# Varying a minibinder against a copper export regulator

The binder covered a mostly helical surface of a copper export regulator from Pseudomonadota. Leucine, isoleucine and aromatic side chains formed a hydrophobic patch there, bordered by polar residues, many of them arginines and lysines. The binder, a 92-residue miniprotein, laid its second helix across this patch, with its first and third helices also touching the target.

Target sequence: MASAAKHSTRDQTLDSSVVDQQATTFSISDLAREFHITPRTIRFYEDQGLLSPMREGRTRVFTRRDRTRLKLALRGKRLGFSLVEISYLIGMYDRARDKNTQLSEFLNGLQQRKEALLQQREDIEAVLQEVCNFEQQCRQLLLARAASESATTVVSSGTGSGVSKTASTAAGKAAKADKAA

Starting binder: GEAVDRLLDREDPLIDEARAAMDGSGDDPRSRALRQEIRLLMKLVWILSVFILEADEHGDAERYRTFKALYDGAAGLLREAIAELRRVAAAQ

The two are predicted to dock like this:
Amino acid sequence: MASAAKHSTRDQTLDSSVVDQQATTFSISDLAREFHITPRTIRFYEDQGLLSPMREGRTRVFTRRDRTRLKLALRGKRLGFSLVEISYLIGMYDRARDKNTQLSEFLNGLQQRKEALLQQREDIEAVLQEVCNFEQQCRQLLLARAASESATTVVSSGTGSGVSKTASTAAGKAAKADKAA
Amino acid sequence: GEAVDRLLDREDPLIDEARAAMDGSGDDPRSRALRQEIRLLMKLVWILSVFILEADEHGDAERYRTFKALYDGAAGLLREAIAELRRVAAAQ
Repeated sequence: MASAAKHSTRDQTLDSSVVDQQATTFSISDLAREFHITPRTIRFYEDQGLLSPMREGRTRVFTRRDRTRLKLALRGKRLGFSLVEISYLIGMYDRARDKNTQLSEFLNGLQQRKEALLQQREDIEAVLQEVCNFEQQCRQLLLARAASESATTVVSSGTGSGVSKTASTAAGKAAKADKAA
Repeated sequence: GEAVDRLLDREDPLIDEARAAMDGSGDDPRSRALRQEIRLLMKLVWILSVFILEADEHGDAERYRTFKALYDGAAGLLREAIAELRRVAAAQ
């Protein structure tokens, strides 16, 4: 009895990249095509605990929850999060017996990032202040040179000696920067 | 749920817009500061979207509302930073 290997093309070939809004389950091939990744990458995320597909015999069956988690993980990786960070954050609720402890650790991380941002902002403001101070020194040298040259000749006209300290030439709509001086 | 999927779908264009604005910006200190702000806000928006998803999956309506409000605020700040970076680039 010859059982020719005759299941030659039972695979669905998809030409459309449009997301199937009605689907509640997905094959590994469906997800691979949608997100332009390999099935190996999807299995890797399963091994890391990010995806929990069901099994029908040998076949993996992914849910809408799995699809959403995959989408988030891929986006986090594109934004520069490590796999460890992604896995920790996406699985935090399932792992936490003490939800308040896990949220406290997350809030501490956010506060540390907030403080780093504020420090970066302060560093930039300090550099701008140094540039403004140097600019003012250069202007004083130019004024002193002009005064010396006019002392040997009759006239210098059109100079403004009472230069204002508030100069916001670099900030088109940023009145906040003049307060740093 | 469906609301979370729609929220995630809106993030894709916002991230693309942020990257386009950063790619078109210059090397002045203001542009560098705005790019750093944009990168950090994109990460914050992503972290909040994860927490929204987790709260939704566990039926935690209180945390869902809290994280959604923070998400909306961070996304607003991100849009403002993108717009400002574009204004700075156009002025150069």

All structures and changes in binding described here were predicted by computer, not measured. Each round introduced mutations into the incumbent, the best binder up to that point.

## Round 1: E37D and W46F

With E37D and W46F, predicted affinity fell, and the starting design remained the incumbent. In the binder's second helix, W46 had nestled among target L72, R75, G76, L79, F81, I86 and L89, hydrogen-bonding to the backbone of L72. Binder E37 had no consistent partner.

The variant could not be placed reliably, so its contacts were unknown. Phenylalanine is smaller than tryptophan and lacks its ring NH, making W46F the likelier cause, although it was not tested alone.

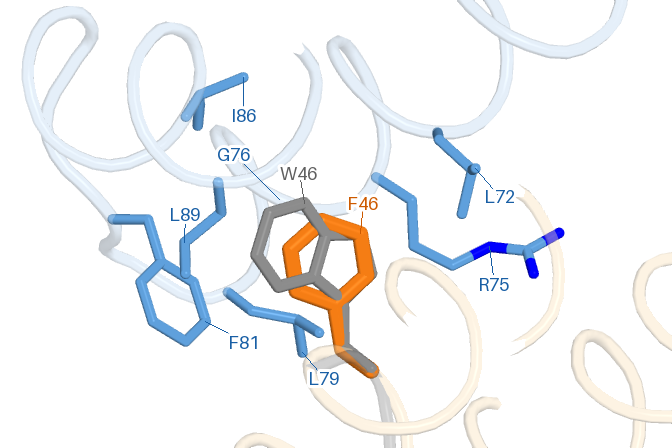
W46F overlaid on the earlier pose near target L72, L79 and F81, with the old side chain gray, the new one orange and target residues blue. These views use one predicted model apiece and draw its polar contacts as dashes; the text goes by what most predictions agree on, which may be fewer bonds.

## Round 2: R63I and F67M

The third-helix mutations R63I and F67M left predicted affinity about the same and were not kept. Binder R63 had touched target L103 and hydrogen-bonded to N100; isoleucine lost that bond and lay against target L103 and F106. Binder F67 had also rested on target L103, whereas methionine only grazed target L110. The binder shifted, perhaps exchanging one set of modest contacts for another.

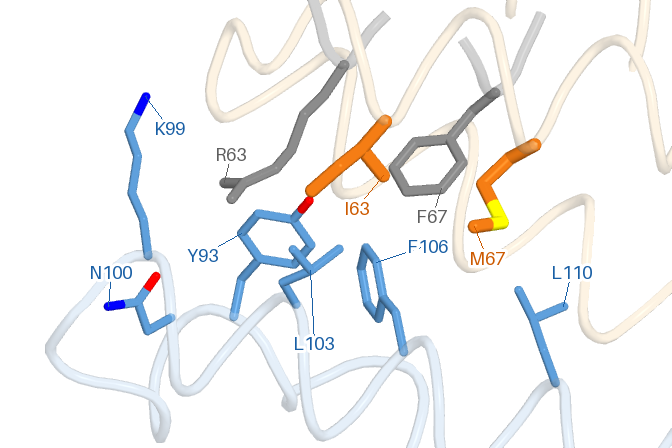
R63I and F67M with target N100, L103, F106 and L110.

## Round 3: D9V and E54R

Predicted affinity fell when D9V was combined with E54R, so the incumbent stayed. In the first helix, binder D9 had formed a salt bridge with target K71, and in the second, E54 had leaned on target I90 and Y93. No dependable pose emerged for the variant. Both mutations made the binder more positive, which may have suited this basic surface poorly.

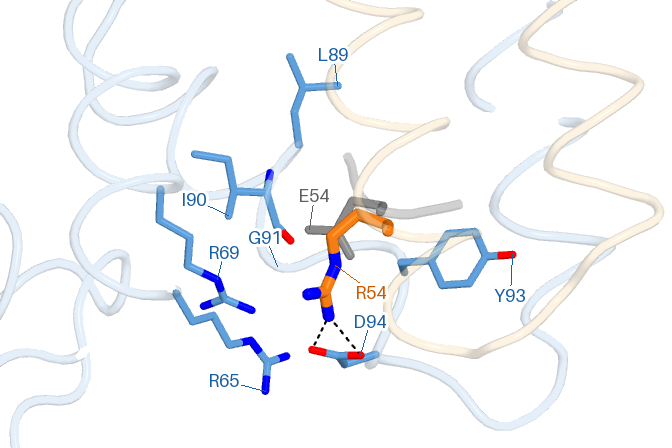
E54R with target R65, R69, I90 and Y93.

## Round 4: L8Q and H58K

L8Q and H58K made little difference to predicted affinity, and neither was carried forward. At binder position 8, in the first helix, glutamine preserved the contact with target L72 and the backbone hydrogen bond to R75, while adding another bond to that arginine. At the end of the second helix, K58 stayed against target Y93 and replaced histidine's hydrogen bond to target D94 with a salt bridge. Packing lost by binder V50 and F51 around target L89 may have offset these gains.

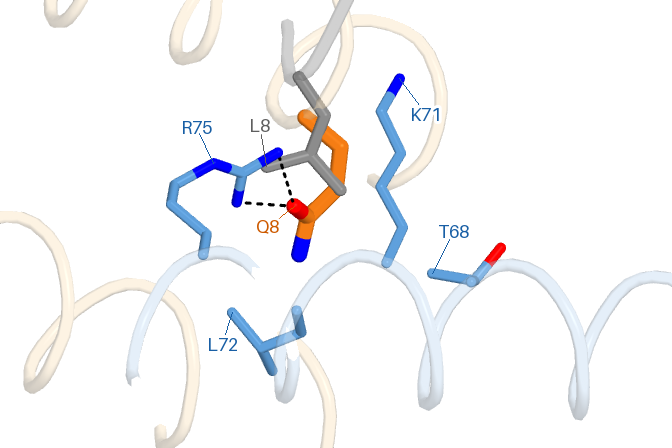
L8Q with target T68, K71, L72 and R75.

## Round 5: D12Q and R19F

D12Q and R19F, both in the first helix, raised predicted affinity, and this variant became the incumbent. Binder R19 had hydrogen-bonded to the backbone of target R78, but at the price of bringing like charges together. Phenylalanine instead settled against target R78 and L79. Binder Q12 held target R75 through a hydrogen bond in place of aspartate's salt bridge.

Arginine offers a hydrocarbon stem and a flat head for a ring to lie on. Replacing repulsion with packing plausibly helped, though the gain belonged to the pair.

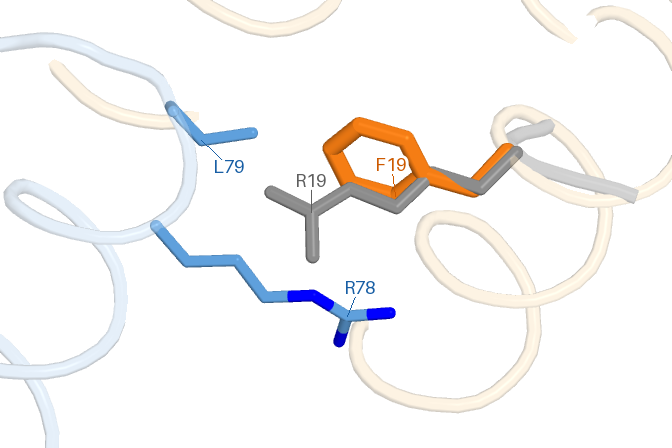
R19F with target R78 and L79, the old binder overlaid on the new pose.

## Round 6: L8D and W46L

Predicted affinity fell sharply with L8D and W46L, and both were discarded. Binder L8 had lain against target K71, L72 and R75, while W46 had filled the hydrophobic site beside it. The variant gave no trustworthy pose. Leucine could supply neither tryptophan's broad ring nor its side-chain hydrogen bond, and aspartate put a charge where a nonpolar group had been. Either could have contributed.

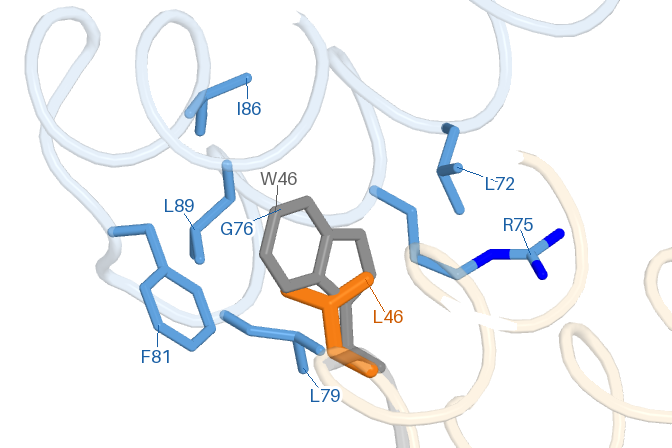
W46L overlaid on the earlier pose, among target L72, L79, F81, I86 and L89.

## Round 7: R30K and F51K

The second-helix pair R30K and F51K lowered predicted affinity, leaving the incumbent in place. Binder position 30 made no lasting target contact with either side chain. Binder F51 had touched target L110, whereas lysine lay against target F106, and the hydrogen bonds from binder E54 and D60 to target Y93 disappeared. Placing a charge among these hydrophobic residues was probably costly.

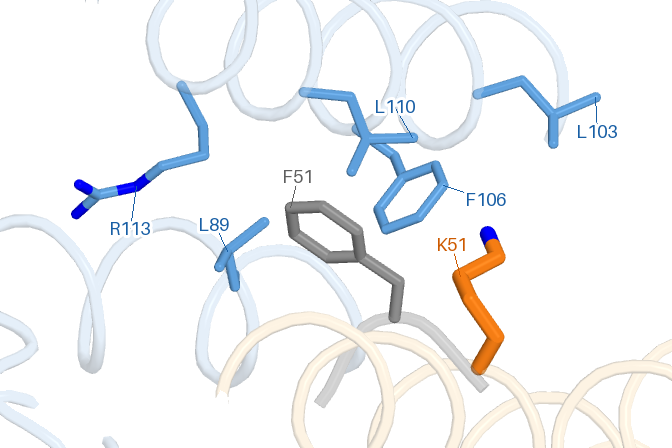
F51K with target L89, L103, F106 and L110.

## Round 8: E37D and L77A

After E37D and L77A, predicted affinity held roughly steady, so the incumbent was retained. Binder E37 had sat near the like-charged target E125, and aspartate formed a salt bridge with target R121. In the third helix, L77A removed a faint contact with that same arginine. The charge pairing looked favorable, and the contacts did not clearly explain why no gain followed.

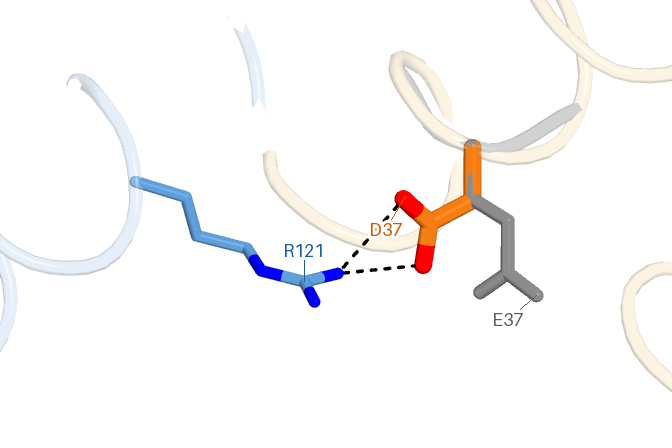
E37D with target R121, the old binder superimposed on the new pose.

## Round 9: E54V and H58E

E54V and H58E brought a fall in predicted affinity and were dropped. Binder E54 had contacted target I90 and Y93 and hydrogen-bonded to the tyrosine's backbone; the shorter valine merely brushed target L89. Binder E58 found a salt bridge with target K99 but gave up histidine's contacts with target Y93 and D94.

The pose moved, and binder D60 also lost its bond to target Y93. The new salt bridge apparently could not replace the network around that tyrosine.

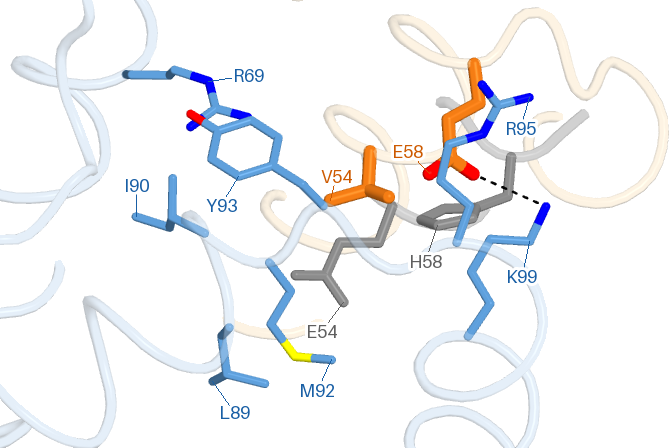
E54V and H58E with target L89, I90, Y93 and K99.

## Round 10: I47K and L53W

With I47K and L53W in the second helix, predicted affinity rose, giving a new incumbent. Binder L53 had covered target T68 and L72, and the larger tryptophan extended that coverage to target R65 and R69. Binder K47 kept isoleucine's contact with target F81 and also reached L89, a reminder that lysine's long stem can serve as a nonpolar surface.

The binder shifted, gaining packing through its I15 and W46 while its D5 lost some polar contacts. Broader packing may explain the rise, though neither mutation was isolated.

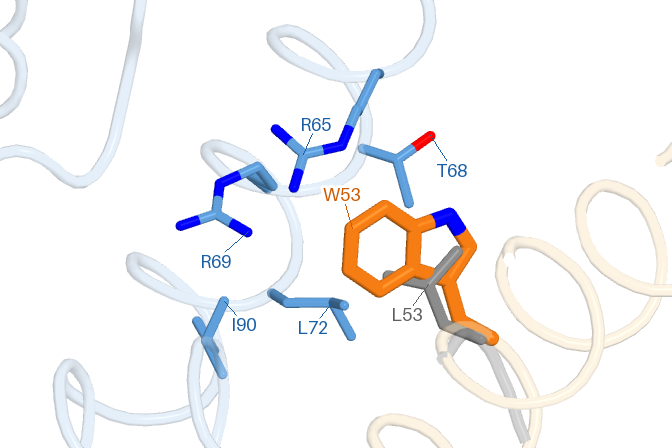
L53W with target R65, T68, R69 and L72, the old binder overlaid on the new pose.

## Round 11: Q36H and F51K

Q36H and F51K caused a steep fall in predicted affinity, and the incumbent stood. Binder position 36, in the second helix, had no stable partner before or after. Binder F51 had by now settled against target L89 and M92, but lysine made no lasting contact, and the pose changed. As in round 7, the result suggested that a charged side chain was a poor substitute for this ring.

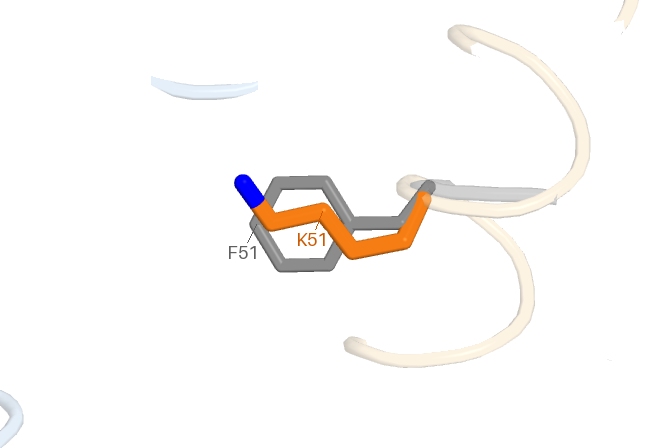
F51K, with the old binder overlaid on the new pose and no target residue near enough to draw.

## Round 12: E2D and F51L

Predicted affinity fell with E2D and F51L, so neither was adopted. Near the binder's N terminus, E2 had no regular partner, and aspartate only skimmed target R64. Leucine at position 51 lost the contacts with target L89 and M92, and binder W46 lost touch with target I90. Hydrophobicity alone therefore seemed insufficient at position 51, where phenylalanine's reach and flat shape probably mattered too.

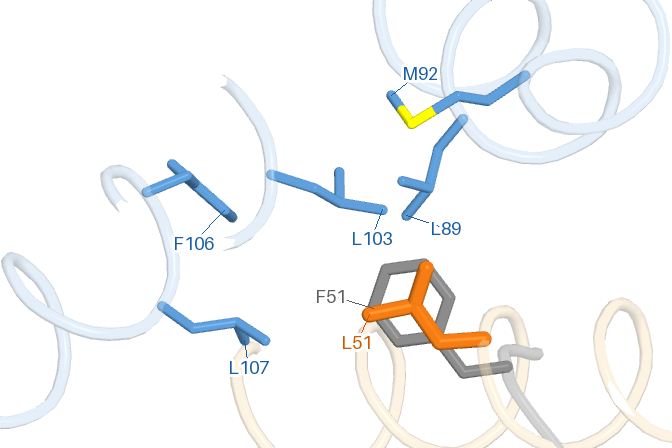
F51L with target L89, M92, L103 and F106.

## Round 13: E2T and E54Y

Combining E2T with E54Y made predicted affinity fall a long way, and the incumbent was unchanged. Binder T2 scarcely reached target R64. Binder Y54 still rested on target Y93 but lacked glutamate's hydrogen bond to its backbone. In the shifted pose, binder H58 and D60 lost their bonds to target D94 and Y93, respectively. The bulky ring may have disrupted the same network that was disturbed in round 9.

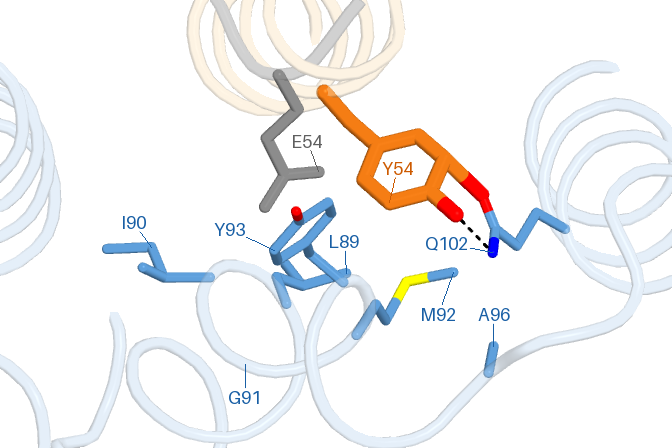
E54Y with target I90, M92, Y93 and Q102.

## Round 14: E37D and A74E

Predicted affinity rose with E37D and A74E, and both entered the incumbent. Neither binder position had been in steady contact with the target. Now D37 formed a salt bridge with target R113, and E74, in the third helix, reached target F106. Binder A33 also gained a backbone hydrogen bond to target Q120.

E37D had appeared in rounds 1 and 8 without a gain. The benefit here could have come from A74E, from aspartate meeting a different arginine, or from both.

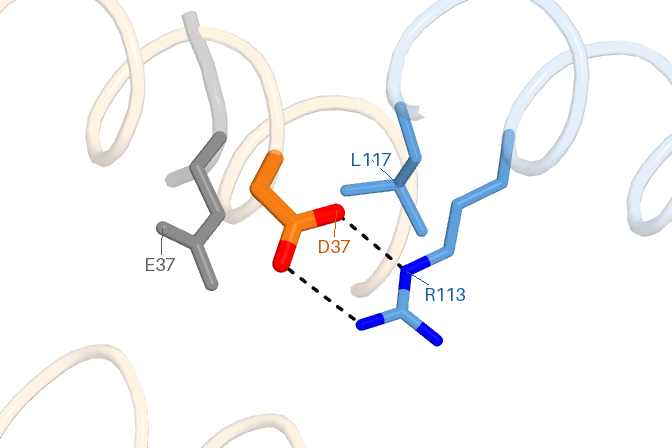
E37D with target R113 and L117.

## Round 15: E57D and D60N

E57D and D60N left predicted affinity essentially unchanged and were not retained. Late in the second helix, binder E57 had only grazed target R65, whereas aspartate lay against it and formed a salt bridge. In the following loop, N60 preserved aspartate's hydrogen bond to target Y93 but lost the packing against it. The gain and loss may have canceled.

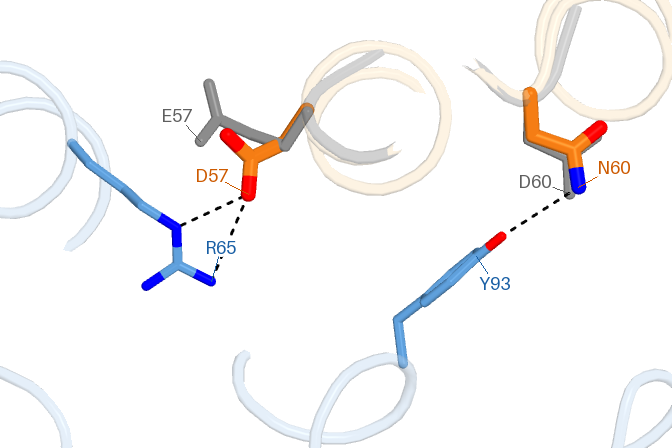
E57D and D60N with target R65 and Y93.

## What this target wants from a binder

The best design came from round 14 and carried D12Q, R19F, E37D, I47K, L53W and A74E. Its predicted affinity was far above that of the start, and its interface was modelled with confidence.

Final binder: GEAVDRLLDREQPLIDEAFAAMDGSGDDPRSRALRQDIRLLMKLVWKLSVFIWEADEHGDAERYRTFKALYDGEAGLLREAIAELRRVAAAQ

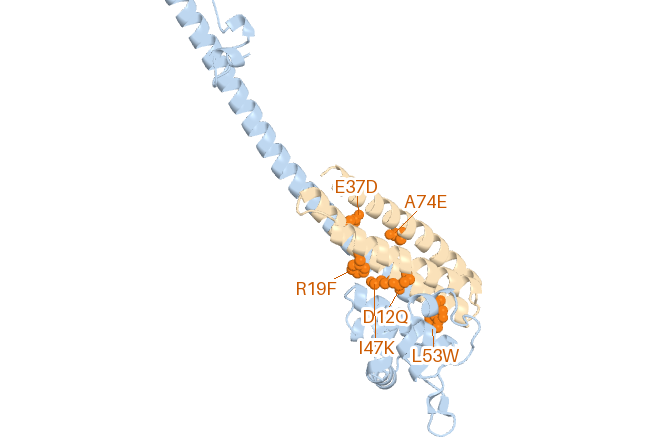
The final complex, with the target pale blue, the binder pale orange and side chains that differ from the start shown as orange spheres.

The predictions favored large aromatic side chains along the binder's second helix: W46 in the site around target L72, L79 and F81, F51 against target L89 and M92, and W53 across target R65, T68 and R69. Beside them, binder E54, H58 and D60 supplied hydrogen bonds around target Y93 and D94.

At the edges, the preferred design matched target K71, R75 and R113 with the binder's acidic D9, E11 and D37, and met target R78 with the ring of F19. Long charged side chains could also pack, as binder K47 did on target F81 while pairing with target E105, and as binder E74 did on target F106.

Because mutations came in pairs, these individual preferences remain inferences. With that caution, the predictions argued against shrinking binder W46, replacing F51 with lysine or leucine, or exchanging E54 for arginine, valine or tyrosine. They also argued against trusting an extra salt bridge to raise predicted affinity when it came at the expense of existing packing or hydrogen bonds.